A helical methionine lies at the heart of the modelled binding site on the target, a DUF1841 family protein from Bacteroidota. The binder is an antibody Fv whose heavy-chain loops converge on that residue. All structures and outcomes here are computed predictions, and none has been tested by experiment.

Target sequence: MNAKEVLKQQFMAIVNNQLREGEPPETALALQRLVGEGYAEADARAMIAQCVAVEIYQVMQNEEPFNLARYLRNLSNLPQTPEES

Starting Fv sequence: VH: QVQLVQSGAEVKKPGASVKVSCKASGYNINHHETNWVRQATGQGLEWMGGMFAQFNVPGYAQKFQGRVTMTTNTAISTAYMELSSLRSEDTAVYYCVRGNLVKYGGDYHAVFDPWGQGTLVTVSS VL: QSVLTQPPSASGTPGQRVTISCSGSSSNIGDFIVSWYQQLPGTAPKLLIYSNDERPSGVPDRFSGSKSGTSASLAIGGLQSEDEADYYCAAGDSITGDPLVFGGGTRLTVL

Computed backbone of the complex, before any changes:
């Protein structure tokens, strides 16, 4: 499931905040790994933003908190499409 | 019942600022983006910006960048929009609205529901 | 003017079917779902159609939507006097990054 470009700006802002703050550290590690695997940095950031989009959708739809464990699992599995479970 | 209730009408002079409040009930304001849309008299709808309180991430329309600030006091479930350096063309009804996401075609899309009742801001010299 | 183009007015008589068009581009309607908002006189807009053709609970089935390419259409069958309102189409927009851009609105008169 892919975020549309308008929502992508908000999700990218969240990714940028995570990278700037170093929290969670796994976001920076995922970016570094994907770039090292040959993805353009913009594409790697977009893939990470898709993991953020999954969590935002679940927060809105299910009135659930951001699920860090699922987010970290989805990051480690990139470039595989993020799972919602 | 999910609803948004806004502060009352305001009359301002050019150069002043206005801050409109929007109290959410029936849902957790942290789980949604609160958006602001305005409508000048006899005119259409214009998105001004939105604020995702949980992440403290605002997004402002280019036209309002530098003049608008959107904030949330989550303890009282209330969102705010402040517009500065008011001009007569800022005379409009200002709506807060809950942002939602829907899945369609493998993507997430924005949908606005529900809307607050609107706050008339009149800017006159 | 508006990013999405609607006729400024439409009219019909009770019982008729009326359609309202909404024209955009590949950066909005082409890539994003279309939603429609009804604004009764003196009131806030209300979500009428989302995901191109879906109705929220409480919206009668005489309201229907469709999308083809970069255009969308709202149809109102069995027109009633209470349908007299302004109607706005909306979609996301990848050029501005706005979650929704709105059409200019169509004022529907029921004669």
């Amino acid at each position: 499931m892919n975020a549309k470009e308008v929502l992508k700006q908000q999700f990218m802002a969240i990714v940028n905040n995570q990278l700037r703050e170093g929290e969670p550290p796994e976001t920076a590690l995922a970016l570094q790994r994907l770039v090292g695997e040959g993805y353009a940095e913009a594409d790697a950031r977009a893939m990470i933003a898709q993991c953020v989009a999954v969590e935002i959708y679940q927060v809105m739809q299910n009135e659930e908190p951001f699920n860090l464990a699922r987010y970290l699992r989805n990051l480690s599995n990139l470039p595989q499409t993020p799972e919602e479970s | 019942q999910v609803q948004l209730v806004q502060s009352g009408a305001e009359v301002k002079k050019p150069g002043a600022s206005v801050k409109v409040s929007c109290k959410a009930s029936g849902y957790n304001i942290n789980h949604h983006e609160t958006n602001w849309v305005r409508q000048a008299t006899g005119q259409g709808l214009e998105w001004m910006g939105g604020m995702f309180a949980q992440f403290n991430v605002p997004g402002y329309a280019q036209k309002f960048q530098g003049r608008v600030t959107m904030t949330t006091n989550t303890a009282i479930s209330t969102a705010y929009m402040e517009l500065s350096s008011l001009r007569s063309e800022d005379t409009a009804v200002y709506y807060c609205v809950r942002g939602n996401l829907v899945k369609y075609g493998g993507d997430y899309h924005a949908v606005f529901d529900p809307w607050g009742q609107g706050t008339l801001v009149t800017v006159s010299s | 003017q508006s990013v999405l183009t609607q006729p400024p007015s439409a009219s019909g008589t009770p019982g008729q079917r009326v359609t309202i068009s909404c024209s955009g581009s590949s950066s909005n309607i082409g890539d994003f779902i279309v939603s429609w908002y009804q604004q009764l006189p003196g009131t806030a807009p209300k979500l009428l159609i989302y995901s191109n053709d879906e109705r929220p609970s409480g919206v009668p089935d005489r309201f229907s939507g469709s999308k083809s390419g970069t255009s969308a259409s709202l149809a109102i069958g069995g027109l009633q006097s209470e349908d007299e309102a302004d109607y706005y189409c909306a979609a996301g927009d990848s050029i501005t990054g706005d979650p929704l851009v709105f059409g200019g609105g169509t004022r529907l008169t029921v004669l």

Binder residues are marked HC (heavy chain) or LC (light chain) and numbered sequentially along each chain; unmarked residues belong to the target. Each candidate is built on and compared with the reference, the best design so far.

The first candidate carries isoleucine in place of both HC Val57 and HC Tyr108, and tryptophan in place of LC Asp31. The valine grazes the helix around Ile14, the tyrosine rests on Ala53 and Tyr57 and hydrogen-bonds to Glu84, and the aspartate has a backbone hydrogen bond with Lys4. This variant is predicted to bind far worse. No reliable pose emerges, so the loss cannot be traced to any one substitution.

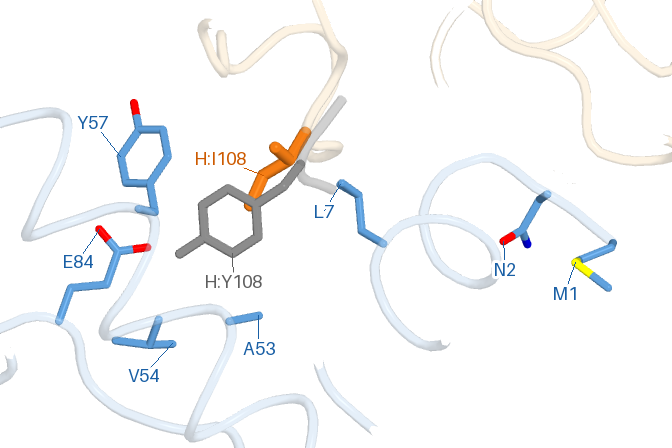
Isoleucine (orange) in place of HC Tyr108 (gray), with target residues including Ala53, Tyr57 and Glu84 in blue. The close-ups each come from a single predicted structure, whose polar contacts are dashed; the discussion ignores those that don't recur across predictions.

Glutamate in place of HC Gly106 alters a CDR-H3 position with no stable target contact. It appears inconsequential for predicted binding. The glutamate finds no lasting partner either, which probably explains why the added charge matters little.

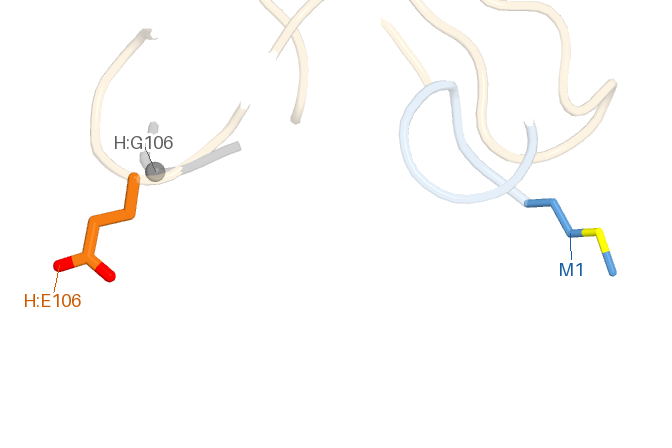
Glutamate in place of HC Gly106, shown with target Met1.

Leucine in place of HC His109 changes a CDR-H3 residue that only brushes Lys4 and Leu7. The computed effect on binding is about nil. The leucine settles against Leu7, but this hydrophobic contact seems to add too little to matter, and the reference stands.

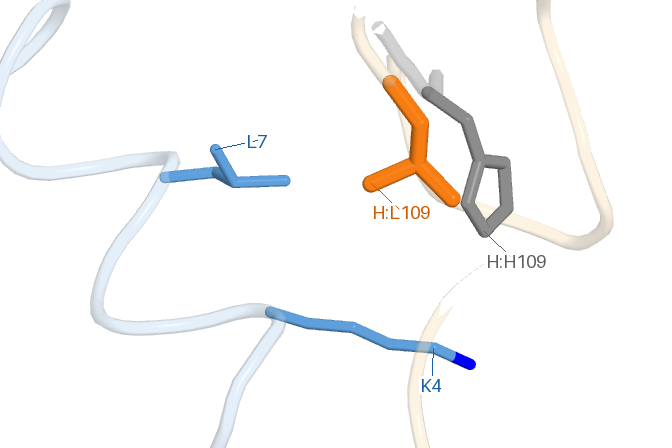
Leucine in place of HC His109, with target Lys4 and Leu7.

Histidine in place of HC Tyr108 changes only the ring that lies on Ala53 and Tyr57 and bonds to Glu84. The prediction is that binding is sharply down. Histidine touches Val54 and Tyr57 and keeps the hydrogen bond, so the contacts hardly explain so large a loss. A smaller, more polar ring may cover this hydrophobic helix face poorly.

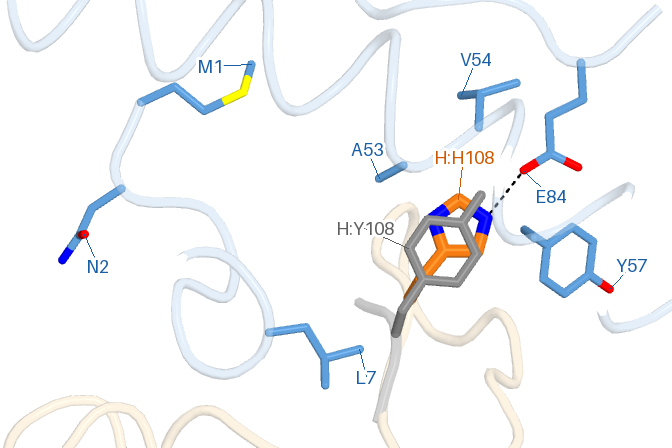
Histidine in place of HC Tyr108, with target Ala53, Val54, Tyr57 and Glu84.

Glutamate in place of LC Asp98 lengthens a CDR-L3 side chain that just reaches Val6. If it is introduced, binding is expected to stay about the same. The glutamate preserves the charge and makes no persistent contact, consistent with a peripheral position.

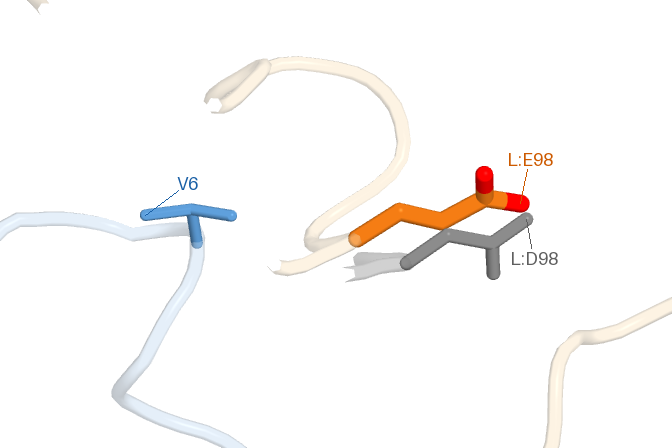
Glutamate in place of LC Asp98, with target Val6.

The next candidate combines tryptophan in place of HC Phe52, glycine in place of HC Leu101 and leucine in place of HC Gly106. In the reference, HC Phe52 lies against Ile56 and Met60, HC Leu101 meets Leu7, Tyr57 and Met60, and HC Gly106 has no regular partner. The variant is modelled as a far weaker binder, and it cannot be placed on the target with confidence. Enlarging one side chain beside Met60 while deleting another plausibly spoils the hydrophobic fit, though the effects are not separated.

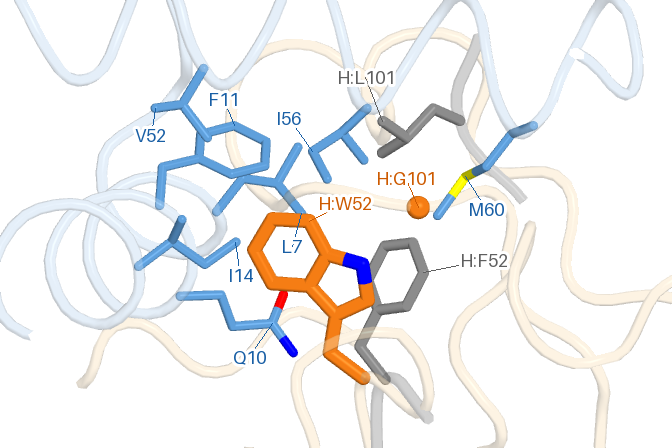
Tryptophan in place of HC Phe52 and glycine in place of HC Leu101, laid onto the reference pose with target Leu7, Ile56 and Met60.

Tryptophan in place of both HC Lys103 and HC Tyr108 comes with histidine in place of LC Gly97. The lysine and tyrosine both lean on Tyr57 and engage Glu84, by a salt bridge and a hydrogen bond respectively; the glycine skims Val6 and Gln9. The set appears highly detrimental to predicted binding and gives no dependable pose. Loss of the charge pair and crowding by bulky rings are both possible causes.

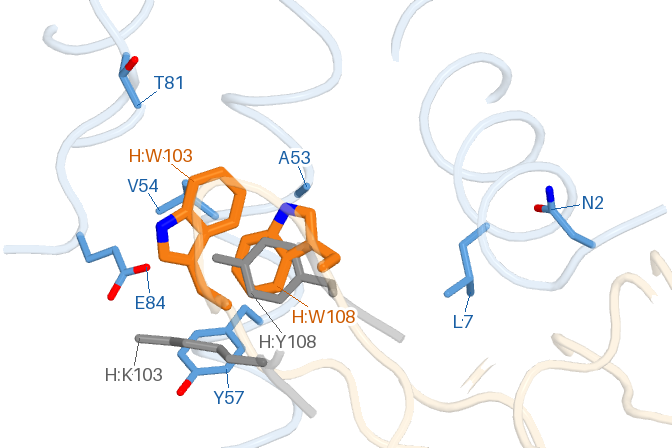
Tryptophan in place of HC Lys103 and HC Tyr108, with target Ala53, Tyr57 and Glu84.

Another candidate has tyrosine in place of HC Glu33, alanine in place of HC Phe52 and lysine in place of HC Tyr108. The glutamate hydrogen-bonds to Gln10, the phenylalanine covers Ile56 and Met60, and HC Tyr108 contacts Ala53, Tyr57 and Glu84. The computed effect on binding is strongly unfavorable, so the starting design remains the reference. With the pose uncertain, it can only be inferred that stripping aromatic cover from the helix contributes.

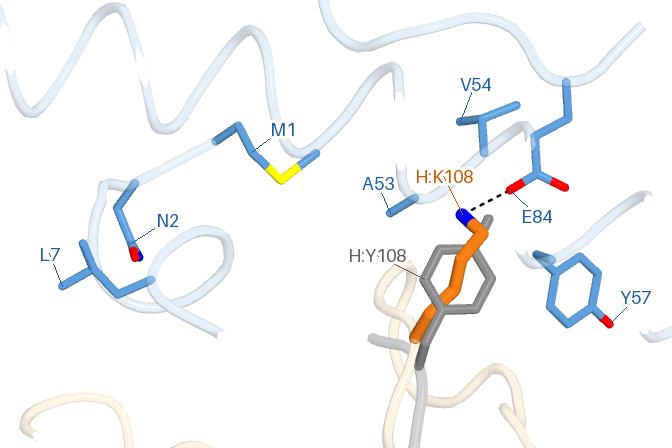
Lysine in place of HC Tyr108, with target Ala53, Tyr57 and Glu84.

Tyrosine in place of HC His31 alters a CDR-H1 residue that sits against Val59 and Glu63 and hydrogen-bonds to the latter. Here the call is that predicted binding is up, and this candidate becomes the reference. The tyrosine gives up that hydrogen bond but extends its packing to Glu64. Backbone hydrogen bonds also appear between HC Asn28 and Glu63 and between HC Gly50 and Gln10, while HC Leu101 leaves Leu7. The larger ring probably covers the end of the helix and the following loop more fully.

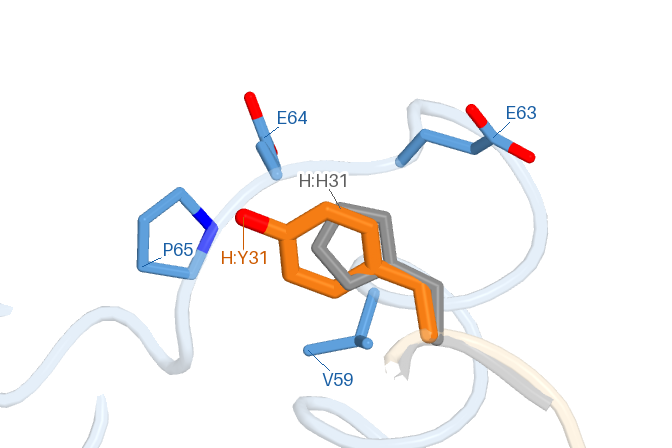
Tyrosine in place of HC His31, with target Val59, Glu63, Glu64 and Pro65.

Glutamine in place of HC Gly50 adds a side chain where CDR-H2 has that backbone hydrogen bond with Gln10. With this substitution, modelled binding stays roughly level. The glutamine only grazes Gln10, while HC Tyr31 reaches Pro65 and HC Glu33 reaches Met60, gains that may offset the lost bond. It is not retained.

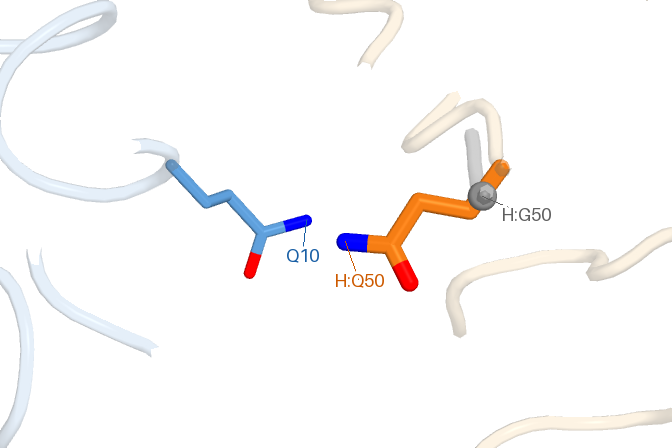
Glutamine in place of HC Gly50, with target Gln10.

Tyrosine in place of HC Phe52 adds a hydroxyl to the CDR-H2 ring now resting on Ile56, Val59 and Met60. The variant is predicted to bind better and becomes the reference. The ring keeps Ile56 but otherwise turns to Gln10 and Phe11, and the tyrosine hydrogen-bonds to Lys8. HC Asn35 and HC Trp47 also engage Gln10, while backbone hydrogen bonds with Gln10 and Glu63 disappear. The gain may therefore reflect a wider rearrangement as much as the hydroxyl's own bonding.

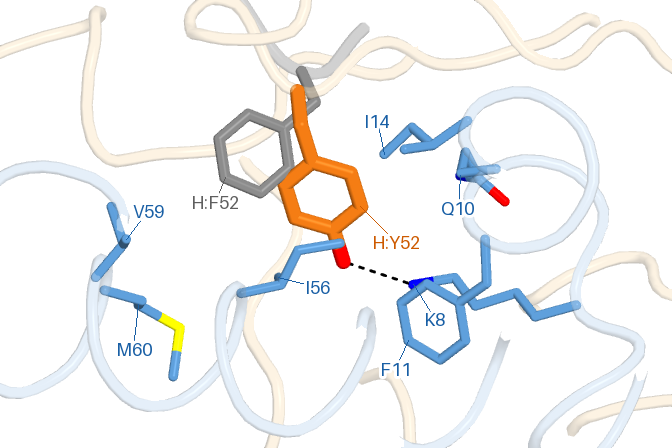
Tyrosine in place of HC Phe52, with target Lys8, Gln10, Phe11, Ile56 and Met60.

Phenylalanine in place of HC Tyr52, a reversion, is combined with tyrosine in place of HC Phe55 and leucine in place of LC Pro99. HC Tyr52 has the contacts just described, HC Phe55 nestles among Ile14, Ile56 and Phe66, and the proline touches Lys8. The combination appears beneficial to predicted binding and is carried forward as the reference.

The pose shifts: HC Phe52 spans Leu7, Gln10, Ile56 and Met60, HC Tyr55 keeps its predecessor's partners, and LC Leu99 meets Leu7. Framework residue HC Trp47 gains Val6, and HC Glu33 loses a salt bridge with Lys8. Better hydrophobic cover of Val6 and Leu7 is a plausible reason, but no single substitution can take the credit.

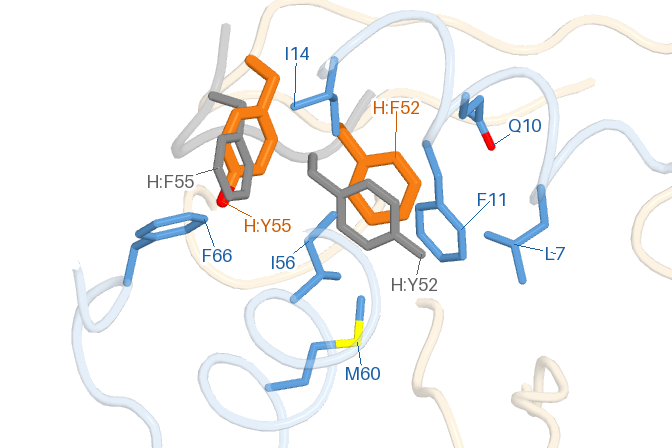
Phenylalanine in place of HC Tyr52 and tyrosine in place of HC Phe55, with target Leu7, Ile14, Ile56, Met60 and Phe66.

The next candidate has histidine in place of HC Tyr31, phenylalanine in place of HC Tyr108 and aspartate in place of LC Gly97. HC Tyr31 covers Val59 and Glu63 through Pro65, HC Tyr108 still contacts Ala53, Tyr57 and Glu84, and the glycine shares a main-chain hydrogen bond with Val6. The net computed effect on binding is negligible, and the reference is kept.

The histidine regains its bond to Glu63, and the aspartate adds contact with Lys4 and Glu5. The phenylalanine lies on Ala53, Val54 and Tyr57 with no bond to Glu84. This suggests that the hydrophobic ring matters more than the hydroxyl, although the other substitutions could be compensating.

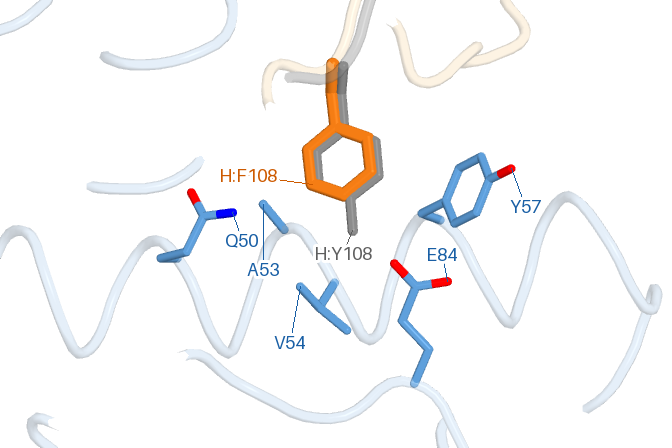
Phenylalanine in place of HC Tyr108, with target Ala53, Val54, Tyr57 and Glu84.

Alanine in place of HC Tyr31 accompanies tyrosine in place of HC His32 and threonine in place of LC Gly97. HC Tyr31 lies over Val59 and the adjoining loop, the histidine touches Met60 and bonds to Glu63, and the glycine bonds to the Val6 backbone. The prediction is that binding is down. The alanine scarcely reaches Val59 and Met60, HC Tyr32 trades the Glu63 bond for one to the Met60 backbone, and the threonine loses the Val6 bond. Uncovering the loop may contribute, as may either lost hydrogen bond.

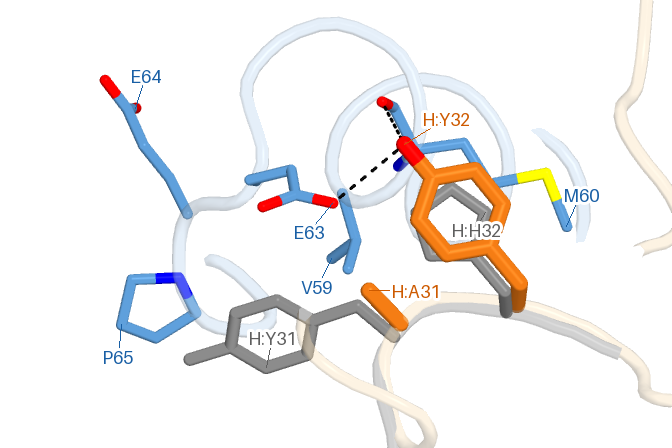
Alanine in place of HC Tyr31 and tyrosine in place of HC His32, with target Val59, Met60 and Glu63 through Pro65.

Alanine in place of HC Tyr27 is joined by phenylalanine in place of HC Tyr31 and leucine in place of HC Phe52. HC Tyr27 only brushes Glu63, HC Tyr31 covers Val59 and the loop, and HC Phe52 bridges Leu7, Gln10, Ile56 and Met60. If all three are introduced, binding is expected to remain much the same, so the reference holds. HC Phe31 keeps the tyrosine's contacts, implying that the ring supplies them. The leucine retains only Gln10, a loss perhaps balanced by a new salt bridge between HC Arg98 and Glu63.

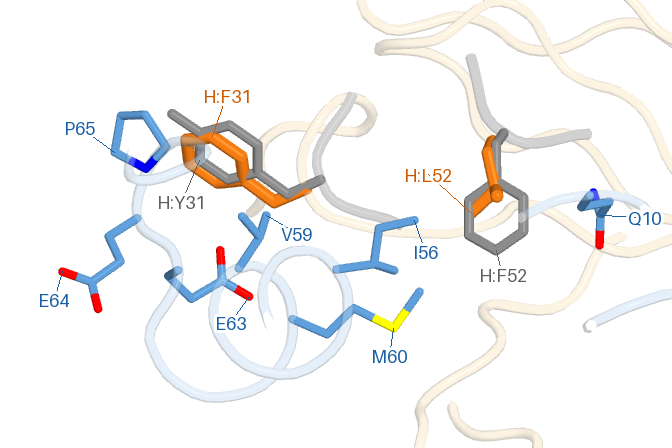
Phenylalanine in place of HC Tyr31 and leucine in place of HC Phe52, with target Gln10, Ile56, Val59, Met60 and Glu63.

Arginine in place of HC Lys103 is tried with phenylalanine in place of HC Tyr108 and aspartate in place of LC Gly97. The lysine and tyrosine both engage Tyr57 and Glu84, and the glycine bonds to Val6. The variant is predicted to bind about equally well and is not adopted. Arginine keeps the Glu84 salt bridge but leaves Tyr57, and phenylalanine again covers Ala53, Val54 and Tyr57. The aspartate holds the Val6 bond and adds others to Gln9 and the Glu5 backbone, while HC Asp107 loses a salt bridge with Lys8. Gains and losses seem to cancel.

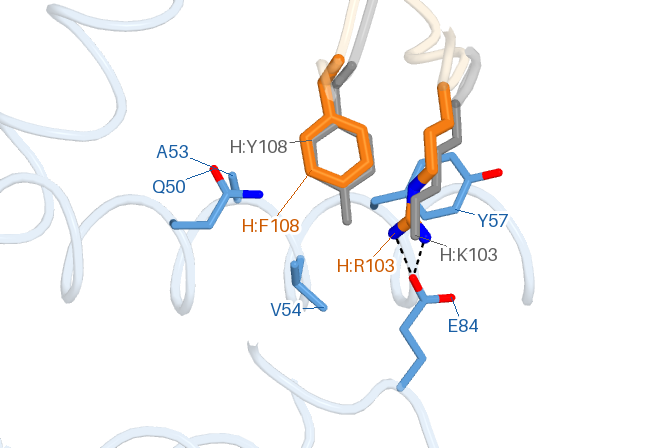
Phenylalanine in place of HC Tyr108 and arginine in place of HC Lys103, with target Ala53, Val54, Tyr57 and Glu84.

The best design overall is the twelfth candidate, which differs from the start by tyrosine in place of HC His31, tyrosine in place of HC Phe55 and leucine in place of LC Pro99. It is predicted to bind far better than the starting Fv, and its interface is modelled with confidence.

Final Fv sequence: VH: QVQLVQSGAEVKKPGASVKVSCKASGYNINYHETNWVRQATGQGLEWMGGMFAQYNVPGYAQKFQGRVTMTTNTAISTAYMELSSLRSEDTAVYYCVRGNLVKYGGDYHAVFDPWGQGTLVTVSS VL: QSVLTQPPSASGTPGQRVTISCSGSSSNIGDFIVSWYQQLPGTAPKLLIYSNDERPSGVPDRFSGSKSGTSASLAIGGLQSEDEADYYCAAGDSITGDLLVFGGGTRLTVL

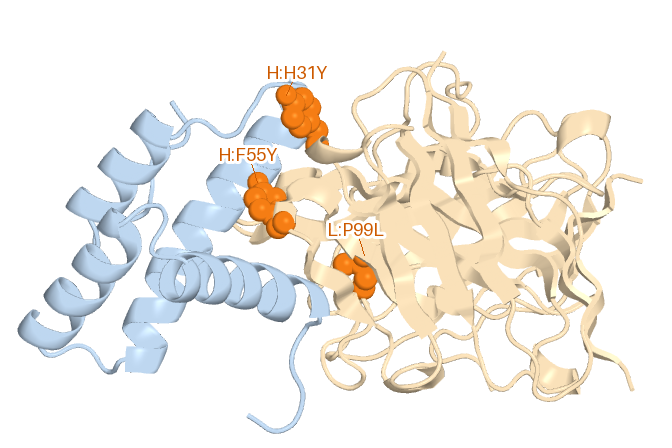
The final complex, with the target in pale blue, the binder in pale orange and the side chains that differ from the start as orange spheres.

Against this target, the predictions favor aromatic and aliphatic side chains spread over the helices. HC position 31 suits tyrosine, or probably phenylalanine, across Val59 and the Glu63 loop, and HC position 108 suits the same rings on Ala53 and Tyr57. HC His32, HC Phe52 and HC Leu101 surround Met60, an aromatic ring at HC position 55 sits among Ile14, Ile56 and Phe66, and LC Leu99 covers Leu7. The best choice at HC position 52 may depend on its neighbors and the pose. The polar anchors of the favored design are a positive charge at HC position 103 for Glu84, HC Glu33 for Gln10, HC His32 for Glu63 and the backbone of LC position 97 for Val6.

The predictions argue against histidine at HC position 108, and against combinations that sharply change the size or character of several contacting side chains at once. Single substitutions at the margins, at HC positions 106 and 109 or LC position 98, offer little expected gain.